Designing a minibinder against YoeB

The target is the endoribonuclease YoeB from Bacilli.

Target sequence: MSVWKVRAHRVIRKEHIPLLEKAGLKKDFDEIVEALKENPFANIRRQEKLSPKSRGLYSMRINNKHRVVYSINKKDKEVTIFAAWSHYEKNMPKS

Starting binder sequence: MNEIEKLLEYIPYFLYVMIKLLKREGLISKSKKFKSVEEMKEFFREHPDLFFKALDEMRKEAD

In silico complex, binder last:
């Protein structure tokens, strides 16, 4: 059986994971990561394939506010996480 | 174009990182400024290819 490699951008590790820990959601995030390692097509946590469908992007819910957004590369058996914190608060010091 | 609307809803905090990456790659002017998250969203609604280009750059930086 193949295990999928789950990769994440450093913004996940530096910014999103600390926020998840503060909110008490780190366990939910870790469960999603383990599920992605086993089967990134598992239909759990309201998994959703995002539009446009051709881009291969998916989400799973951490809770009512936050989702993990990721892509699946079937050929290399890799999952890449792009977001784990869906905060709407503006924080734009130089826009 | 509404093709990326749900993605913009799910990752609004991320738009800063995407803008930085696009500037670094020379895909938008380094002097371009955005005053709000909503301005960034509107930019990506008008330029969905740049949104996905930024995601591609993020994937290259993942580990």
């Amino acid at each position: 059986m193949s295990v999928w490699k789950v990769r994440a951008h450093r913004v996940i590790r530096k910014e999103h994971i600390p926020l998840l820990e503060k909110a008490g959601l780190k366990k939910d995030f870790d469960e999603i990561v383990e599920a992605l390692k086993e089967n990134p097509f598992a239909n759990i946590r309201r998994q959703e394939k995002l539009s446009p469908k051709s881009r291969g992007l998916y989400s799973m819910r951490i809770n009512n506010k936050h989702r993990v957004v990721y892509s699946i590369n079937k050929k290399d058996k890799e999952v890449t996480i792009f977001a784990a914190w869906s905060h709407y608060e503006k924080n734009m010091p130089k826009s | 174009m509404n093709e990326i609307e749900k993605l913009l809803e799910y990752i609004p905090y991320f738009l800063y990182v995407m803008i930085k990456l696009l500037k670094r790659e020379g895909l938008i002017s380094k002097s371009k400024k955005f005053k709000s998250v909503e301005e960034m969203k509107e930019f990506f609604r008008e330029h969905p290819d740049l949104f996905f280009k930024a995601l591609d750059e993020m994937r290259k930086e993942a580990d």

Every structure and binding outcome described here is a computed prediction, not a measurement.

Q: The starting design is our first reference. What happens with A62R, in the loop that ends the binder?

A: The mutant is a poorer predicted binder and is set aside. A62 nestles against target R7 and A8, with a backbone hydrogen bond to R7. The arginine mutant cannot be placed on the target with confidence, so its contacts are unknown. A long, positive side chain may be hard to fit beside the target's own arginine.

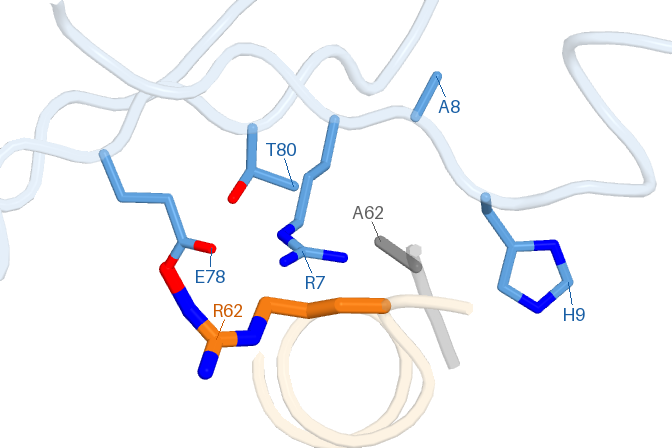
A62R beside target R7, A8, H9, E78 and T80, with the old side chain in gray, the new one in orange and target residues in blue. Each close-up shows one of several predicted models, with close polar atoms joined by dashes; the text follows the consensus of the predictions, so the two can differ.

Q: How does K35Q fare, in the loop after the binder's first helix?

A: It is predicted to be neutral, and the reference stands. The lysine only grazes target M92, and the glutamine makes no lasting contact. Binder Y13 gains packing against target E15, but the charge at position 35 seems to matter little.

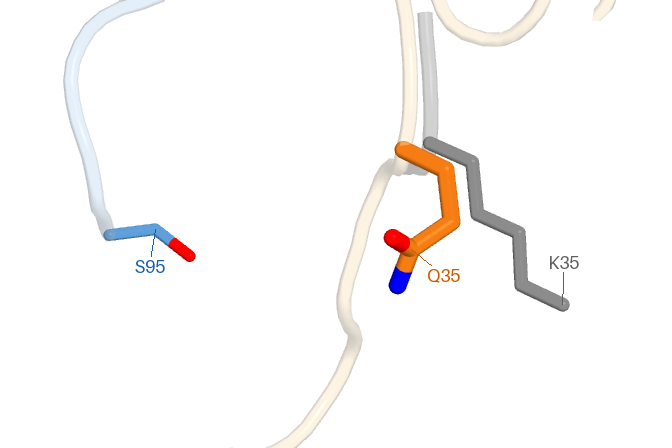
The K35Q replacement, shown with target S95.

Q: D63E lengthens the binder's last side chain and keeps its charge. What follows?

A: The mutant is neither a better nor a poorer predicted binder, so D63 stays. Both acids form a salt bridge with target R13, and both pair their backbone with that of target A8. Binder R59 comes close to the like-charged target R7, at no evident net cost.

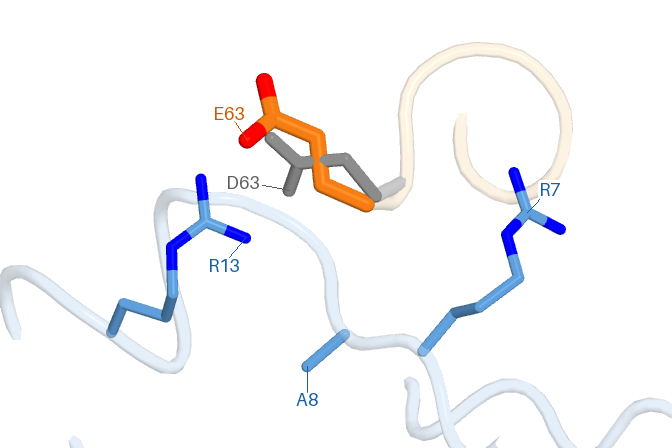
D63E among target R7, A8 and R13.

Q: What about I11L, which exchanges one isomer for another in the binder's first helix?

A: This replacement is predicted to be neutral and is not kept. Leucine lies against target V69 and A83 as isoleucine does, so either shape seems to suit that nonpolar patch. Binder Y10 loses its backbone hydrogen bond to target S86, and binder F14 leaves target A83, with little overall effect.

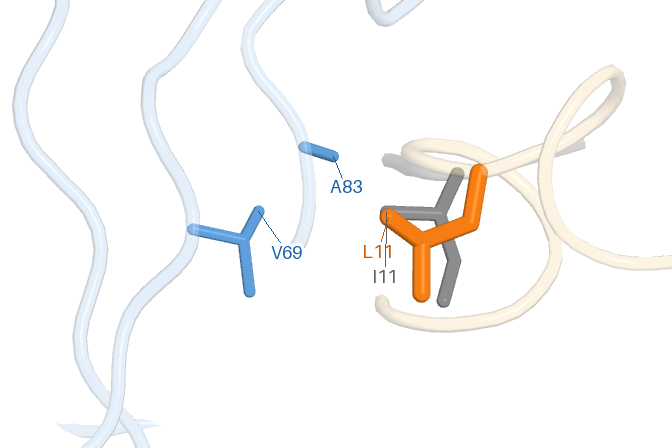
I11L next to target V69 and A83.

Q: Farther along that helix, Y16R trades an aromatic ring for a positive charge. What do you expect?

A: The replacement is predicted to be neutral, leaving the reference unchanged. The tyrosine rests on target P93, which the arginine hardly reaches, while binder R59 picks up a hydrogen bond to target S71. Rings often stack well on proline, but this pairing appears dispensable.

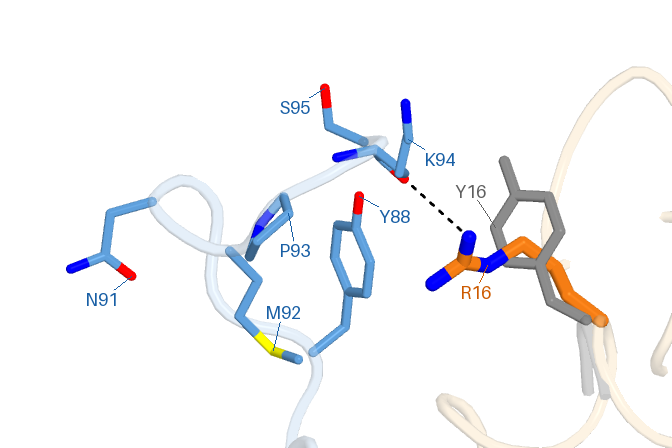
Y16R with target Y88 and the stretch from N91 to S95.

Q: Back in the binder's terminal loop, how does A62W do?

A: It is predicted to be deleterious, and alanine stays. Whereas alanine sits snugly at target R7 and A8, tryptophan yields no reliable model of the complex. Since uncharged tryptophan and charged arginine both do worse, bulk is a likelier shared cause than charge.

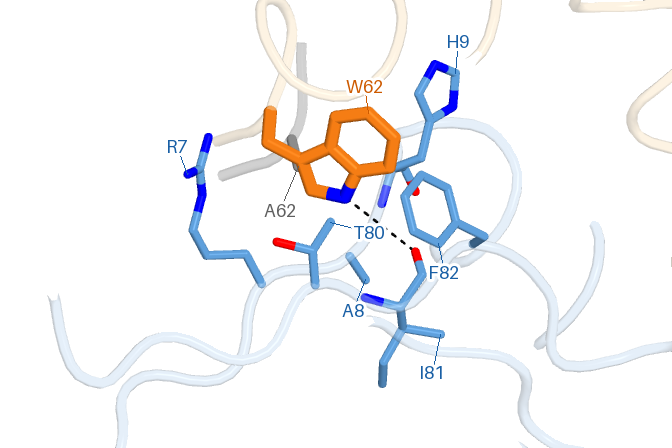
A62W amid target R7, A8, H9, T80, I81 and F82.

Q: Suppose we make Y10I, putting a branched aliphatic side chain in the first helix. What then?

A: The mutant is a comparable predicted binder and is not adopted. Y10 hydrogen bonds to target E48 and lies against L50, S59, R67 and V69. Isoleucine gives up E48, S59 and V69, but preserves the packing with L50 and R67 and a backbone hydrogen bond to target S86. Those surviving contacts may supply most of what this position offers.

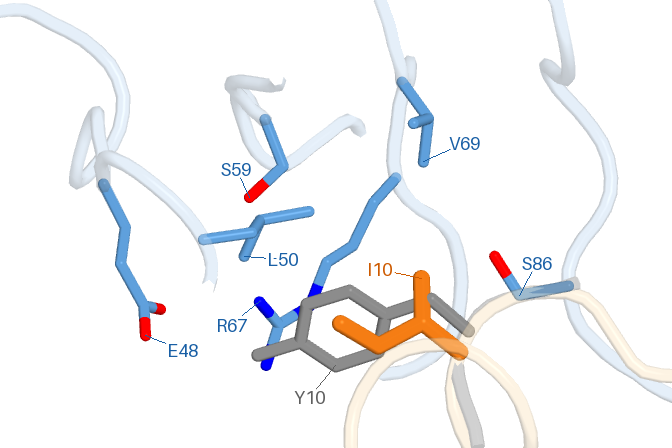
Y10I surrounded by target E48, L50, S59, R67, V69 and S86.

Q: And what does isoleucine do near the binder's end, as A62I?

A: It makes a poorer predicted binder, which is dropped. No trustworthy arrangement emerges to compare with alanine's hold on target R7 and A8. Arginine, tryptophan and isoleucine differ widely but are all larger than alanine, suggesting that the backbone needs a small side chain to approach the target here.

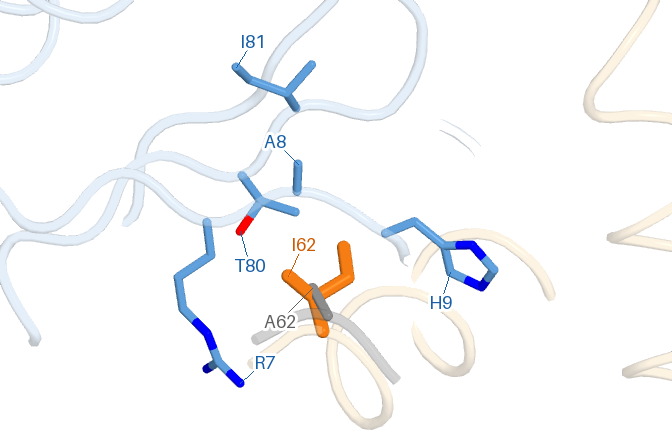
A62I near target R7, A8, H9, T80 and I81.

Q: Y16P places a proline in the binder's first helix. Which way does it go?

A: The mutant is a far better predicted binder and becomes the reference. The tyrosine's packing against target P93 disappears, and proline merely brushes S95, so the local contacts do not explain the gain.

Elsewhere, binder Y10 gains a hydrogen bond to target S59, binder P12 pairs backbones with target H87, and binder Y13 hydrogen bonds to the backbone of target K65. Meanwhile Y10 loses its backbone bond to target S86, and binder I11 comes away from target V69 and A83. Proline lacks the amide hydrogen that a regular helix uses, so it may bend this helix and change how the preceding residues meet the target. Because Y16R is neutral, removing the ring is unlikely to be the whole reason.

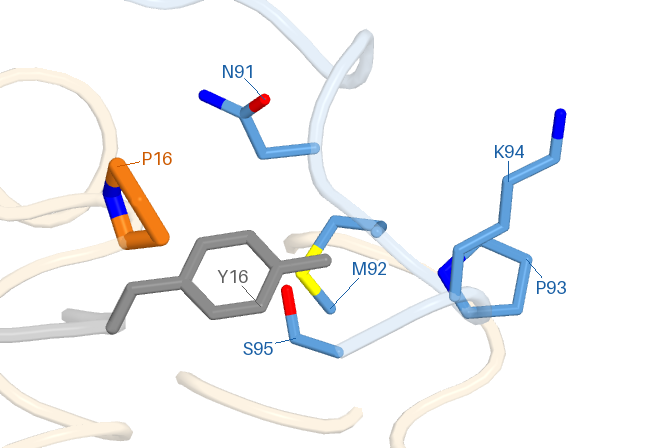
Y16P alongside target N91, M92, P93, K94 and S95.

Q: What comes of making I11M and F14S together, about a turn apart on the first helix?

A: The pair is predicted to be strongly beneficial, and both join P16 in the reference. I11 has no persistent contact in the previous reference, whereas M11 reaches target V69, F82 and A83. F14 leans on target F82, while S14 hydrogen bonds to that residue's backbone.

The binder also shifts on the target. Its K6 settles against target E48 and L50, and its Y10 recovers the backbone bond to target S86, while the hydrogen bonds that accompany Y16P, to target S59, H87 and K65, are lost. Perhaps the small serine leaves room for flexible methionine to fill the nonpolar patch. Neither replacement is tested alone, so neither can take the credit.

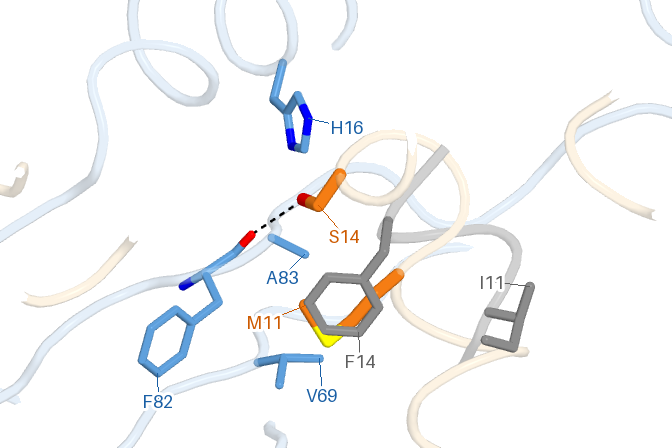
I11M and F14S with target H16, V69, F82 and A83.

Q: K35G removes a side chain from the loop after the first helix. Does that register?

A: It is predicted to be neutral, so lysine is retained. The glancing contact with target M92 goes, and glycine forms nothing stable in its place. Taken with K35Q, this suggests a position at the margin of the interface.

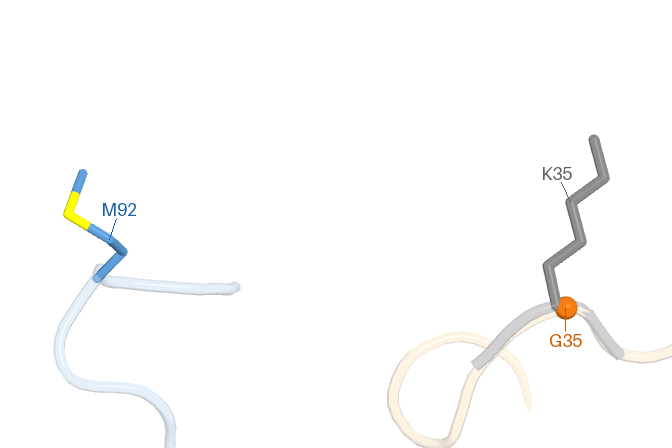
K35G, drawn with target M92.

Q: How does the first helix respond to Y13M?

A: The mutant is a better predicted binder and takes over as the reference. Y13 touches target H16, L19, W85 and Y88, with a backbone hydrogen bond to H16. Methionine gives up that bond and Y88, keeps the packing with H16, L19 and W85, and adds target E15 and M92. Next door, binder P12 gains contact with target H87. A pliable nonpolar chain may follow this surface more closely than a rigid ring can.

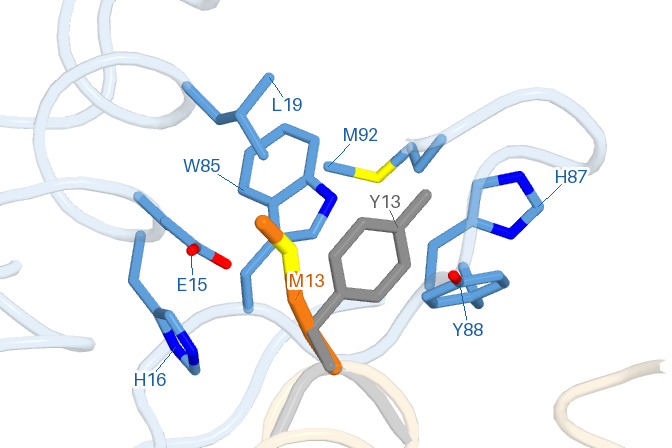
Y13M among target E15, H16, L19, W85, H87, Y88 and M92.

Q: L7A shortens a side chain early in the first helix. What is the result?

A: The replacement is predicted to be neutral, and L7 remains. Leucine presses against target L50 and L57, which alanine only skims, and binder F52 also loses touch with L57. Less hydrophobic contact would ordinarily carry a cost, so the contacts do not account for this tolerance.

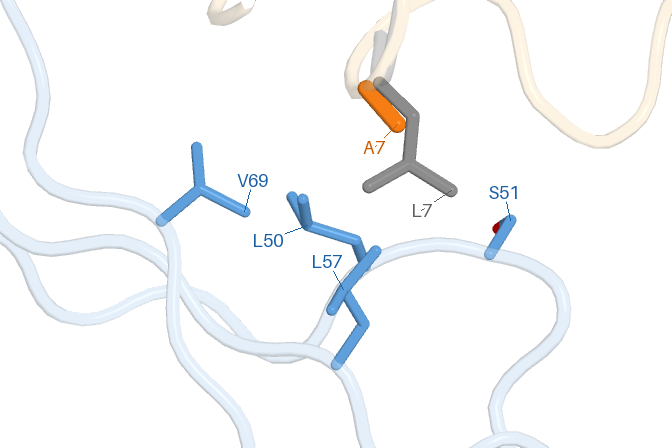
L7A facing target L50, S51, L57 and V69.

Q: What if D63N turns the binder's terminal side chain from an acid into an amide?

A: We get an equivalent predicted binder, and the reference holds. The salt bridge to target R13 gives way to side-chain and backbone hydrogen bonds with the same arginine, while the backbone pairing with target A8 persists. Binder E38 also gains packing and a hydrogen bond with target Y88. These additions may offset the lost charge, or the charge may contribute little.

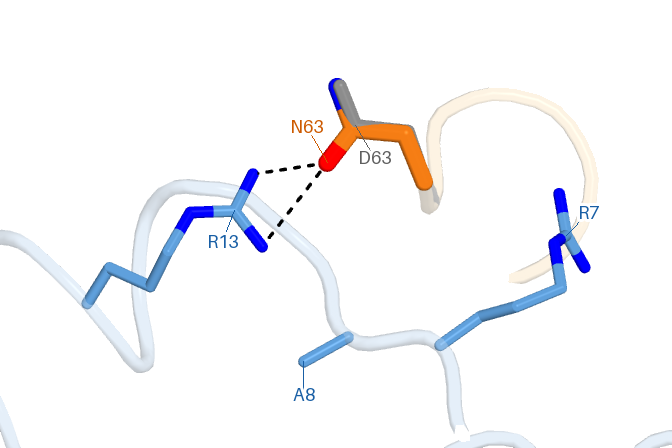
D63N beside target R7, A8 and R13.

Q: V37E brings a negative charge into the binder's second helix. How does it compare?

A: It is predicted to be neutral and is not carried forward. Glutamate contacts target Y88 as valine does, plausibly through the nonpolar stem of its side chain. Binder M13 gains contact with target E89 and binder M40 with target Y88, while binder M11 loses target A83.

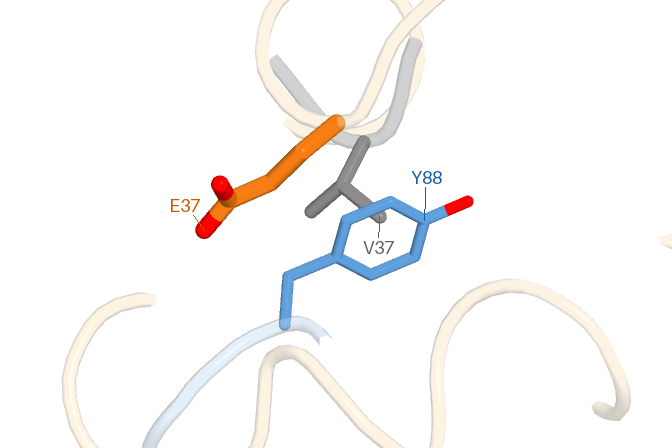
V37E next to target Y88.

Q: What does an aromatic ring do at the end of the binder, in D63Y?

A: This mutant is no better or poorer as a predicted binder, so aspartate stays. Tyrosine forfeits the salt bridge but lies along target R10 and R13 and makes a backbone hydrogen bond to R13. Elsewhere, binder M13 parts from target M92. The backbone pairing with target A8 survives with aspartate, glutamate, asparagine and tyrosine alike, which may explain why they perform similarly.

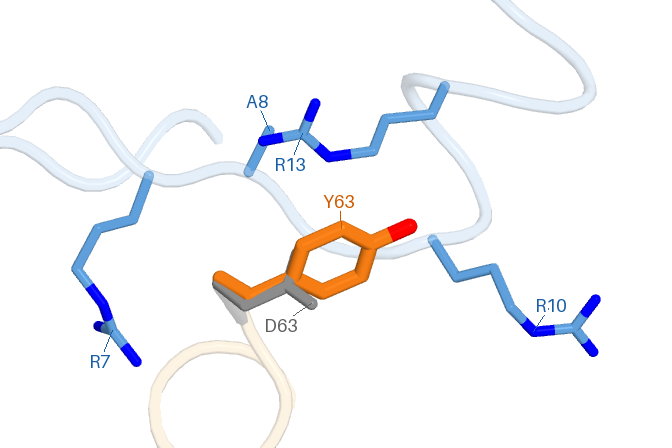
D63Y with target R7, A8, R10 and R13.

Q: V17L enlarges a nonpolar side chain in the first helix. What is your guess?

A: The replacement is predicted to be neutral, and valine is kept. Leucine maintains valine's contact with target V11 and extends to target H9. There seems to be room for the extra carbon, but little reward for filling it.

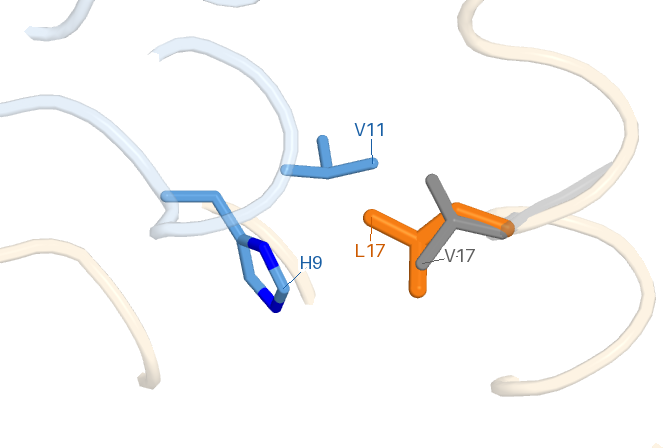
V17L near target H9 and V11.

Q: In the same helix, how does E9T, from an acid to a small alcohol, turn out?

A: The mutant is a similar predicted binder and is not taken up. Glutamate and threonine each make only faint contact with target S86, so this side chain probably has little part in the reference's interface.

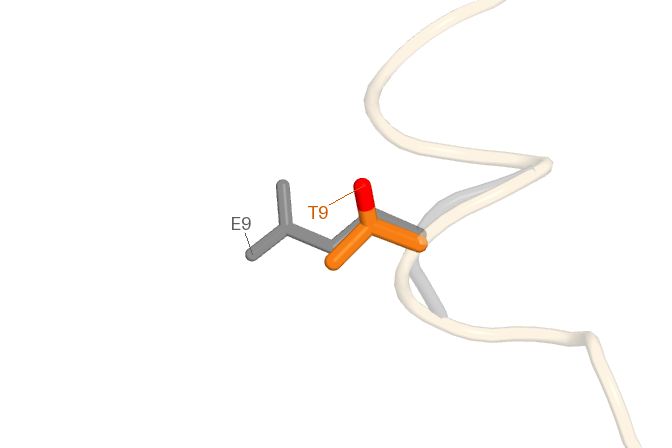
The E9T replacement, with no target residue close enough to draw.

The best design overall carries I11M, Y13M, F14S and Y16P. It is a far better predicted binder than the starting design, and its interface is modelled with confidence.

Final binder sequence: MNEIEKLLEYMPMSLPVMIKLLKREGLISKSKKFKSVEEMKEFFREHPDLFFKALDEMRKEAD

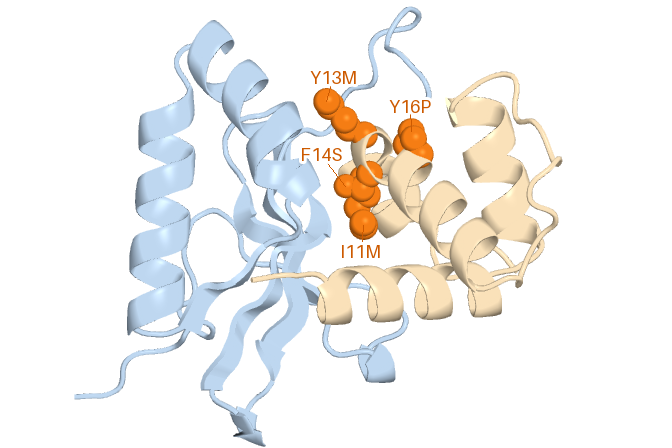
The whole final complex, with the target in pale blue, the binder in pale orange and the side chains that differ from the start as orange spheres.

What, then, does YoeB want from a binder? The predictions favor flexible nonpolar side chains along the first helix: M11 against target V69, F82 and A83, and M13 against target H16, L19 and W85. They favor M11 in company with a small, polar S14 that bonds to the backbone of target F82, and they favor proline at binder position 16, probably for the shape it gives the helix. Binder K6, L7 and Y10 cover the region around target E48 and L50, although alanine at 7 and isoleucine at 10 are each tolerated, and binder P12 meets the target loop from S86 to Y88.

The third helix and the tail carry most of the remaining interface. Binder F52, L55, M58 and R59 spread over a surface that includes target L57 and F82, and binder E61 hydrogen bonds to target H9, though no mutant tests these positions. At binder position 63, the predictions accept varied side chains, all of which retain the backbone pairing with target A8. The replacements tried at binder positions 9, 17, 35 and 37 bring no predicted advantage. The thing to avoid is bulk at binder position 62, where the predictions favor a small alanine tucked against target R7 and A8.